# A nanobody against the IrrE N-terminal-like domain-containing protein of Weissella

A phenylalanine sits on a loop of the target, with three consecutive residues of the starting nanobody gathered against it. The target is an IrrE N-terminal-like domain-containing protein from Weissella, and the site mixes hydrophobic strands with charged loops.

Target sequence: MEFELLEEEVDKLICSQNIELYFDEFEVDDPDTVIIRENKPAIIIINTNFNTDVPVVARKAHELSHVLYGSSEPSLYNFSIGLRNEAEVIANTGMVNILAHLSFKHTPLEYRNPYNFMEAFHLPVLTYENTVIDAITDVQYEY

Starting nanobody: EVQLVESGGGLVQAGGSLRLSCVASGITLNTESMAWYRQPPGNERDWVATIHRKLTFYADSVKGRFTVSRDNAKNTLYLQMNSLEPEDTATYYCWDLGLKIWGQGTLVTVSS

Co-folded model of the target and the binder:
Amino acid sequence: MEFELLEEEVDKLICSQNIELYFDEFEVDDPDTVIIRENKPAIIIINTNFNTDVPVVARKAHELSHVLYGSSEPSLYNFSIGLRNEAEVIANTGMVNILAHLSFKHTPLEYRNPYNFMEAFHLPVLTYENTVIDAITDVQYEY
Amino acid sequence: EVQLVESGGGLVQAGGSLRLSCVASGITLNTESMAWYRQPPGNERDWVATIHRKLTFYADSVKGRFTVSRDNAKNTLYLQMNSLEPEDTATYYCWDLGLKIWGQGTLVTVSS
């Protein structure tokens, strides 16, 4: 995976939503965060010290998914790939769909490997296998 | 029952100052993120300020005049409002982003 190119595409999506994107140093166990504001652009905060194997592009896509697909009620969401509440399921599904589209839109279906995808983004197979297979299969091939 | 209780509102002349407080009853304000919103009479509720960990964020209309802060020892969120203008007249609400609960509100009236 060319994460730099993928991150550029995700950053374009974030910008297109007028989301305010910040980077700062917090404690190593402080997750990334999105803050949803009523009638104002959301704020995504990436902790540059966050001790996680999940690459920053996936973490950005997760927080973006809260903005795109979640409730507009004022709220805060901390990054997590393991939580099973409705908001986090929506955000993790959206993250996978964004990453799959951007990763595979120029890749024929027979060359799309869901397990390489989960390994690259450090997504647990037991939790994500079906979501990833569905997302990869649904990507429309772009010539 | 868990409630956020705002206080410190009142009538003040333009150019004056007020400090609003928000205290949780029955719980500790130990959340990472809190916010202030305000609702002017007859208008939509507007975001004012957010404190998240060490960061603070402000609406353009209050930037430089208002300061949000938190005193964990007193379990209290504050909004220091300086250089008040008549356009700041509103009911001010605190919001706990983690618990997703609103306070009851405190009325601020700024007269010219």

All structures here are computed, and each effect on binding is judged by a model's score for the interface, with nothing measured. Residues are numbered sequentially along each chain, without an antibody numbering scheme.

That phenylalanine is the target's Phe26. The binder's CDR2 loop covers it and the nearby strands, CDR3 lies against target Pro74 to Leu76, and the framework meets the target loop around Glu38. Every replacement is made in the binder, and each variant is built on and compared with the baseline, the best design so far.

## The binder's loops at Phe26, Ile45 and Leu76

Q: What does valine in place of Ser33, in CDR1, do?

A: It is expected to reduce affinity. Serine only grazes target Leu76, and with valine the binder cannot be placed reliably. A branched side chain may be awkward here, though the contacts do not show why.

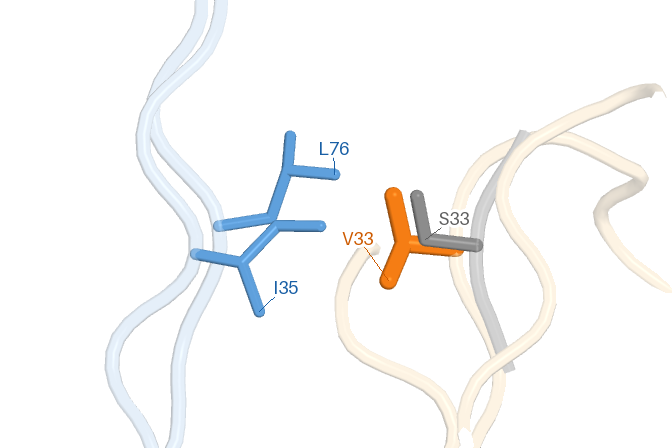
Valine (orange) in place of Ser33 (gray), overlaid on the earlier pose, with target Ile35 and Leu76 (blue). The close-ups each come from a single predicted structure, whose polar contacts are dashed; some don't hold up in repeat predictions, and the text doesn't count them.

Q: Does isoleucine in place of Leu55, in CDR2, matter?

A: By the score, hardly. Leucine rests against target Phe26 and Ile45, and its isomer presumably suits the same hydrophobic patch. The variant's pose is uncertain, however, and leucine stays.

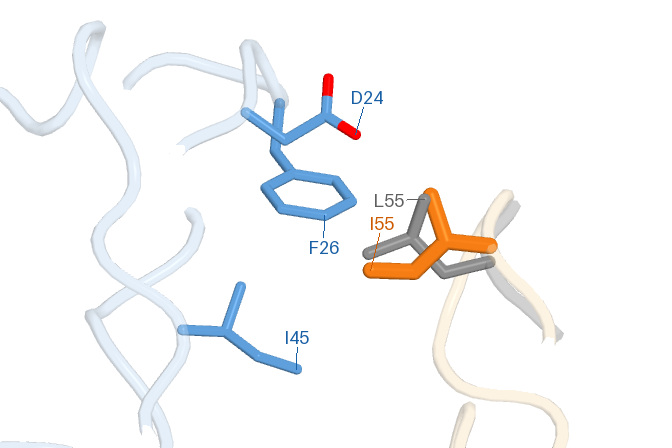
Isoleucine in place of Leu55, with target Asp24, Phe26 and Ile45.

Q: What about asparagine in place of Arg53, in CDR2, with phenylalanine in place of Leu97, in CDR3?

A: The pair is inferior by the score. Arginine lies against target Phe26 and Asp30 and hydrogen-bonds to the backbone of Pro31, while leucine meets target Ser75 and Leu76. One side chain shortens as the other grows, and the variant has no dependable pose, so neither can be singled out.

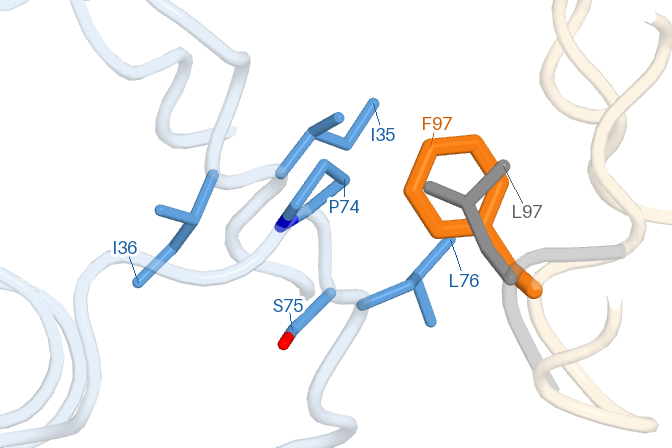
Phenylalanine in place of Leu97, with target Ile35, Pro74, Ser75 and Leu76.

Q: How does leucine in place of His52, in CDR2, fare?

A: Reduced affinity is expected. Histidine sits on target Thr33, Ile35 and Ile45 and hydrogen-bonds to the threonine. Leucine offers neither a flat ring nor a polar group, which may be why the model finds no convincing pose.

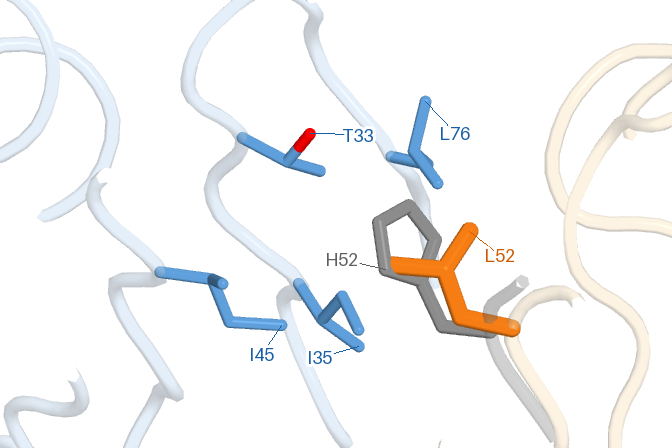
Leucine in place of His52, overlaid on the earlier pose, with target Thr33, Ile35 and Ile45.

Q: And leucine in place of Lys54, in the same loop?

A: This variant is inferior by the score. Lysine forms a salt bridge with target Asp24, hydrogen-bonds to the backbone of Glu25 and leans on Phe26. The new pose is uncertain, but a leucine side chain can make no polar contacts, so the charged tip probably matters at this acidic edge.

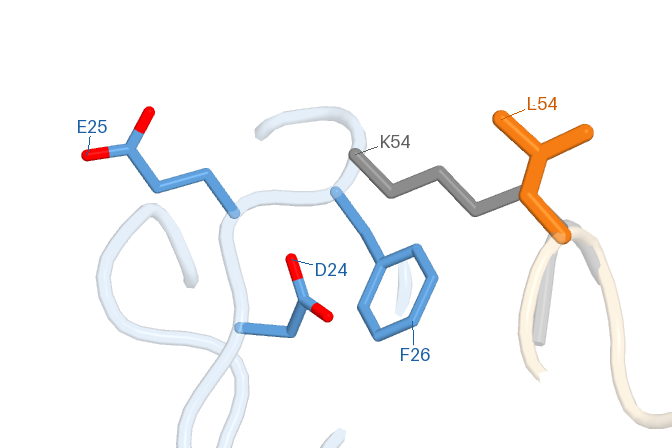
Leucine in place of Lys54, with target Asp24, Glu25 and Phe26.

Q: What follows from phenylalanine in place of Arg53?

A: Expected affinity is about unchanged. The ring keeps the contact with target Phe26 but gives up those with Asp30 and Pro31. Meanwhile, binder Glu32 no longer sits near the like-charged target Asp30, so lost contacts and relieved repulsion may cancel. Arginine stays.

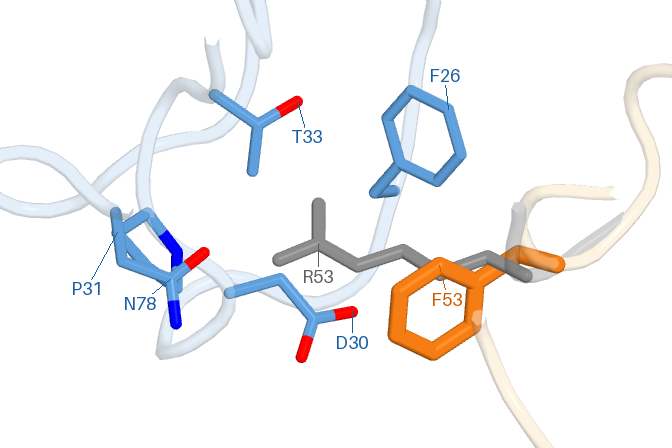
Phenylalanine in place of Arg53, with target Phe26, Asp30 and Pro31.

Q: What if isoleucine in place of Ser33 comes with serine in place of Arg53?

A: Together they are expected to reduce affinity. Serine is probably too short to reproduce arginine's contacts with the target's Phe26 loop, and isoleucine, like valine, adds a branch near target Leu76. Either could be responsible, and no reliable pose emerges.

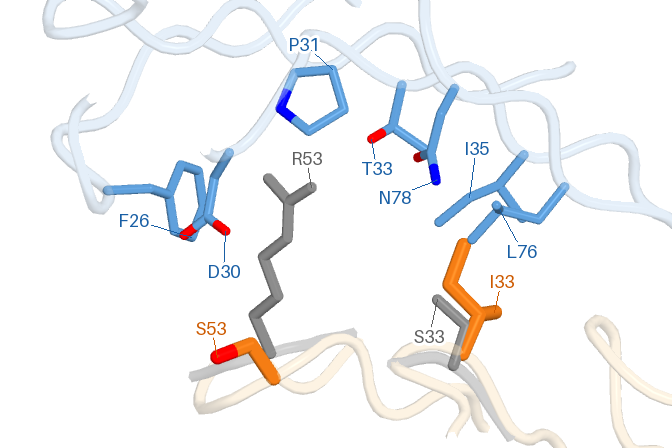
Isoleucine in place of Ser33 and serine in place of Arg53, overlaid on the earlier pose, with target Phe26, Asp30 and Leu76.

Q: What does glycine in place of Leu97 do?

A: It is far superior by the score and enters the baseline. Leucine lies against target Ser75 and Leu76, whereas glycine only brushes Leu76. Elsewhere, binder Ser33 now settles against that leucine, binder Arg53 gains a hydrogen bond to target Thr33, and binder Trp95 trades its hydrogen bond to the backbone of target Pro74 for contact with Ser75. Removing the side chain seems to let the surrounding residues seat more closely.

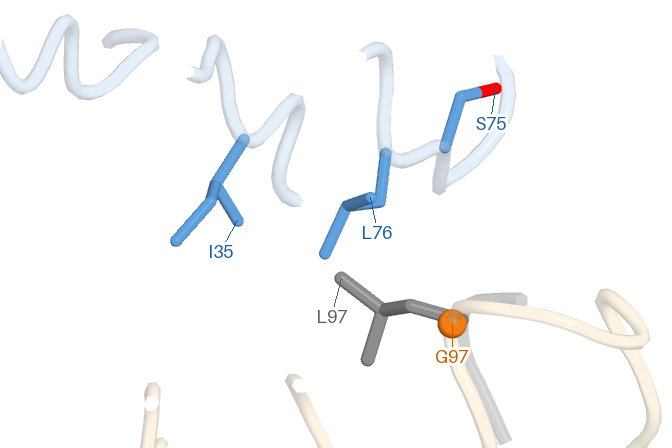
Glycine in place of Leu97, with target Ile35, Ser75 and Leu76.

## CDR2 between the target's Tyr22 and Asp30

Q: How does tryptophan in place of Phe57, in CDR2, compare?

A: It is expected to reduce affinity greatly. Like phenylalanine, it contacts target Tyr22, Ile43 and Ile45, and it even adds a hydrogen bond to Tyr22. But binder Leu55 loses target Ile45, and binder Arg53 loses its bond to target Thr33. The larger ring appears to disturb the seating of the whole loop.

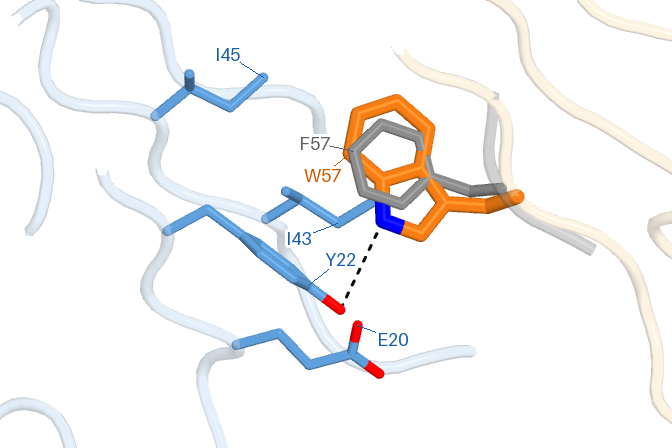
Tryptophan in place of Phe57, with target Tyr22, Ile43 and Ile45.

Q: What about lysine in place of Arg53?

A: The two are about level by the score, and arginine remains. Lysine still lies against target Phe26 and Asp30. It loses the hydrogen bonds to target Pro31 and Thr33 but forms a salt bridge with Asp30, plausibly an even exchange.

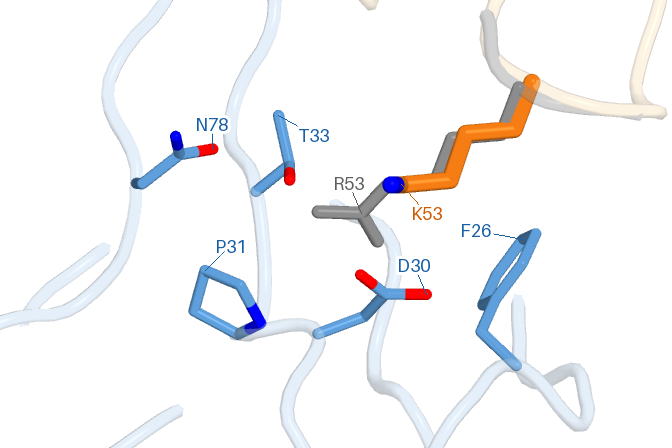
Lysine in place of Arg53, with target Phe26, Asp30, Pro31 and Thr33.

Q: What comes of leucine in place of Phe57?

A: Little change in affinity is expected, so the baseline stands. Leucine keeps target Tyr22 and Ile43 but no longer reaches Ile45. Gains elsewhere may compensate: binder His52 meets target Phe26, binder Arg53 forms a salt bridge with target Asp30, and the backbone of binder Arg45 hydrogen-bonds to target Asn39.

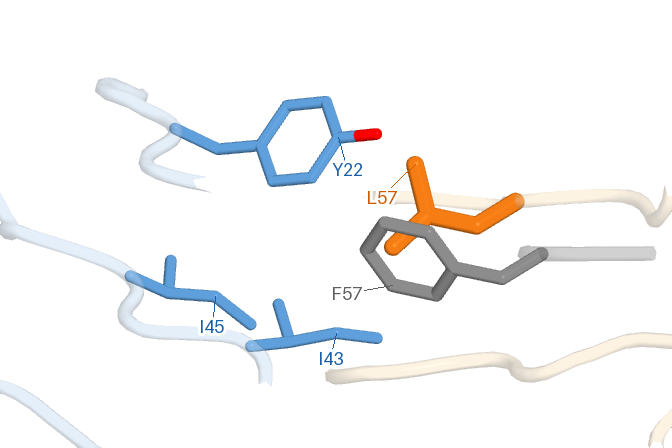
Leucine in place of Phe57, with target Tyr22, Ile43 and Ile45.

## Around the target's Thr33, Ile35 and Leu76

Q: How does isoleucine in place of His52 fare alongside phenylalanine in place of Gly97?

A: The variant is far inferior by the score. It removes the histidine ring from target Thr33, Ile35 and Ile45 and restores bulk where glycine just skims target Leu76. Both are plausible liabilities, and the binder cannot be placed with confidence.

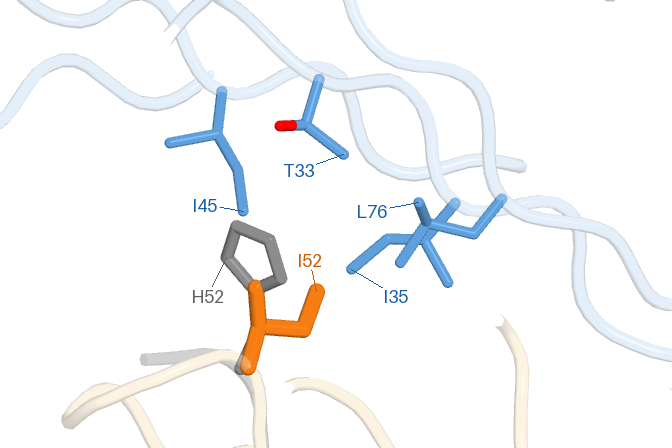
Isoleucine in place of His52, overlaid on the earlier pose, with target Thr33, Ile35 and Ile45.

Q: And arginine in place of Gly97, on its own?

A: A large reduction in affinity is expected. A long, charged side chain now occupies the spot beside the target's hydrophobic Leu76, and no trustworthy pose results. Since leucine also trails glycine, lack of room is the simplest inference.

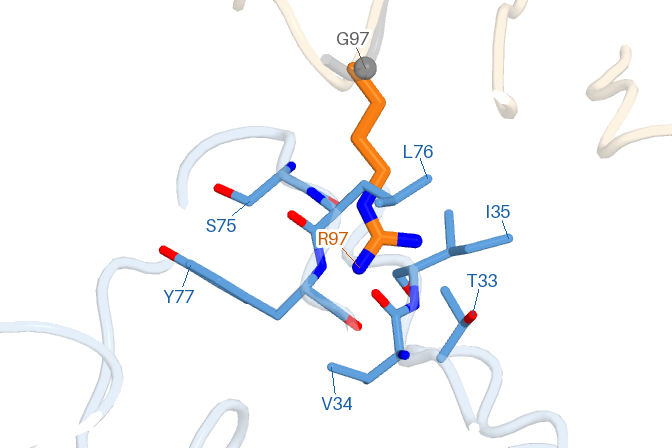
Arginine in place of Gly97, overlaid on the earlier pose, with target Ile35, Ser75 and Leu76.

Q: What happens in CDR2 with serine in place of Thr50 and isoleucine in place of His52?

A: By the score, the result is far inferior. In the baseline, threonine lightly touches target Ile35 and histidine covers Thr33, Ile35 and Ile45. The variant adopts a different pose, with serine grazing target Glu86 and isoleucine against target Tyr69 and Ile90. The move suggests that the original fit is lost, though it cannot be assigned to either replacement alone.

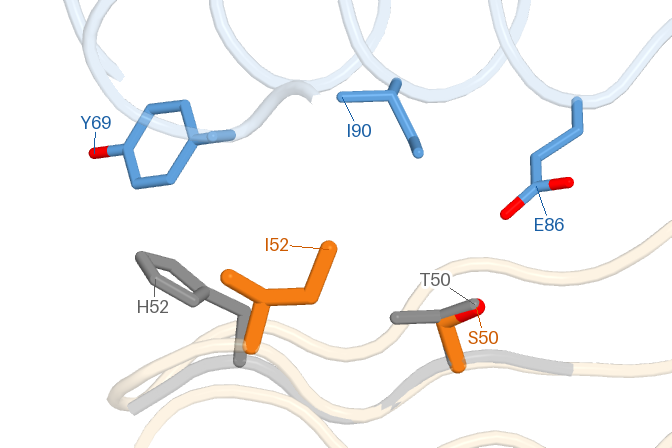
Serine in place of Thr50 and isoleucine in place of His52, with the old binder overlaid on the new pose beside target Tyr69, Glu86 and Ile90.

Q: What about leucine in place of Met34, in CDR1, with tyrosine in place of Arg53?

A: This pair is expected to reduce affinity sharply. Methionine has no consistent contact with the target, whereas arginine touches target Phe26 and Asp30 and bonds to Pro31 and Thr33. The new pose is unresolved. Tyrosine may fit poorly, but phenylalanine is tolerated there in the starting design, so altered packing within the nanobody is also possible.

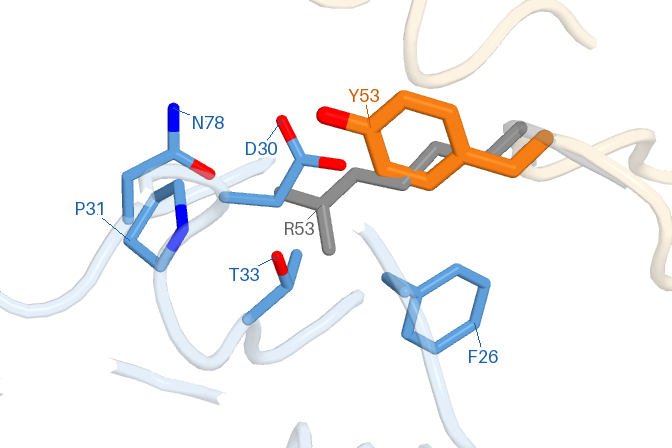
Tyrosine in place of Arg53, with target Phe26, Asp30, Pro31 and Thr33.

Q: What does serine in place of Lys100, in CDR3, do?

A: It is expected to enhance affinity and joins Gly97 in the baseline. Lysine skims target Leu76 and Tyr77, and serine just as lightly meets Pro74 and Ser75, while binder Arg53 loses its bond to target Thr33. These contacts do not explain the gain, although a short, neutral side chain may be easier to accommodate.

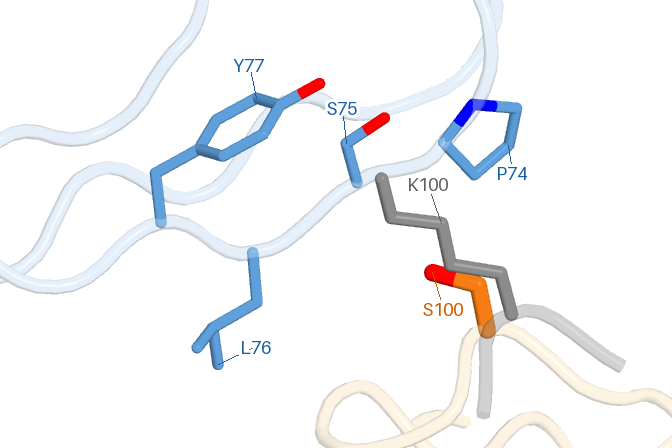
Serine in place of Lys100, with target Pro74, Ser75, Leu76 and Tyr77.

## CDR2 across the hydrophobic strands

Q: How does leucine in place of His52 combine with tyrosine in place of Arg53?

A: The combination is far inferior by the score. Histidine's fit on target Thr33, Ile35 and Ile45 and arginine's contacts with Phe26, Asp30 and Pro31 give way to an uncertain pose. Leucine here is unfavorable by itself in the starting design, so it probably contributes, while tyrosine's share is unknown.

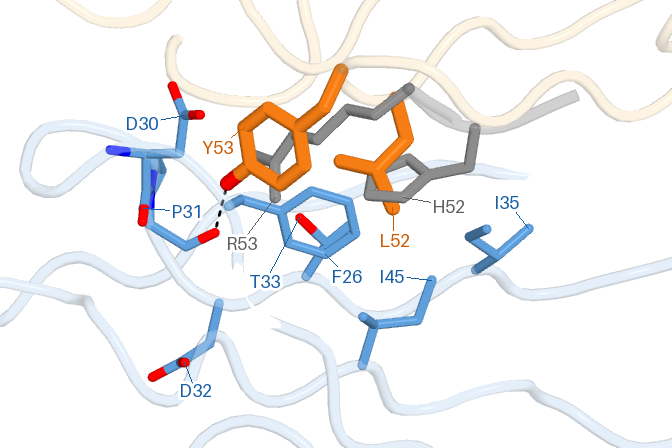
Leucine in place of His52 and tyrosine in place of Arg53, with target Phe26, Asp30, Thr33, Ile35 and Ile45.

Q: What results from aspartate in place of Leu29, in CDR1, with leucine in place of Phe57?

A: The variant is superior by the score, and both replacements are kept. Position 29 has no consistent target contact before or after. Binder Leu57 holds target Tyr22 and Ile43 and releases Ile45, while binder His52 exchanges target Ile35 for Phe26. Binder Arg53 again gains the salt bridge to target Asp30, and binder Arg45 the backbone bond to target Asn39. Leucine alone is neutral on an earlier baseline, so aspartate may help indirectly, but no variant isolates it.

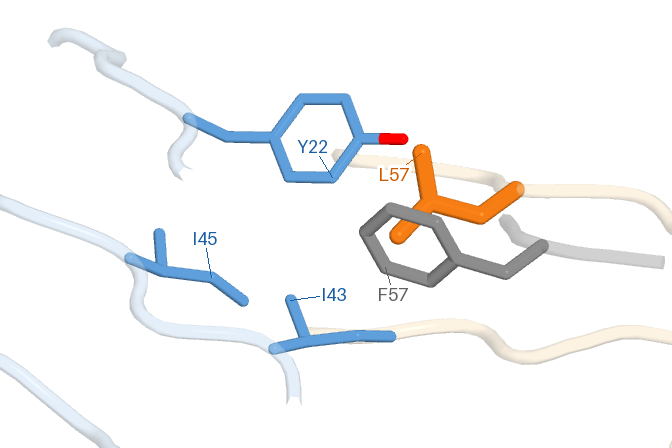
Leucine in place of Phe57, with target Tyr22, Ile43 and Ile45.

## The whole interface

The best design carries aspartate in place of Leu29, leucine in place of Phe57, glycine in place of Leu97 and serine in place of Lys100. It is far superior to the start by the score, and its interface is predicted with confidence.

Final nanobody: EVQLVESGGGLVQAGGSLRLSCVASGITDNTESMAWYRQPPGNERDWVATIHRKLTLYADSVKGRFTVSRDNAKNTLYLQMNSLEPEDTATYYCWDGGLSIWGQGTLVTVSS

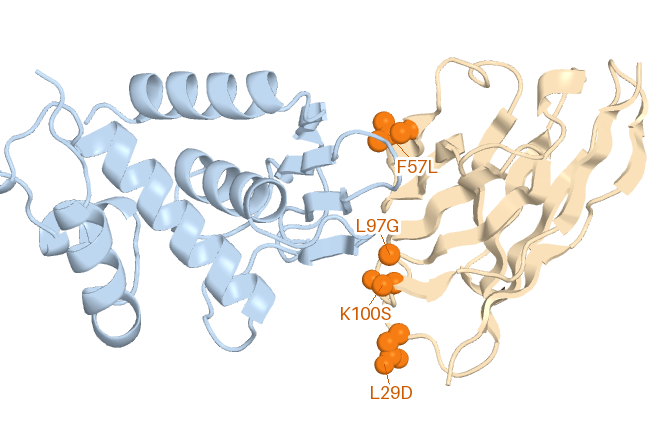
The final complex, with the target pale blue, the binder pale orange and the side chains that differ from the start as orange spheres.

The predictions favor a CDR2 that matches both the target's hydrophobic strands and its acidic loop. That means histidine at binder position 52 against target Phe26, Thr33 and Ile45, lysine at 54 for target Asp24, and an aliphatic side chain at 55. Position 53 accepts arginine or lysine beside target Asp30, and phenylalanine in the starting design. Position 57 takes leucine or phenylalanine against target Tyr22 and Ile43.

In CDR3 they favor small residues, glycine at 97 above all and serine at 100, with binder Trp95 lying on target Ile35, Pro74 and Ser75. The framework, which no variant tests, supplies Tyr37, Glu44, Arg45, Trp47 and Trp102 around the target's Glu38 loop.

They disfavor bulk at binder position 97, tryptophan at 57, leucine at 54, and probably aliphatic residues at 52 and branched ones at 33. On this target, a side chain is best judged by how it lets its neighbors sit as well as by the contacts it makes itself.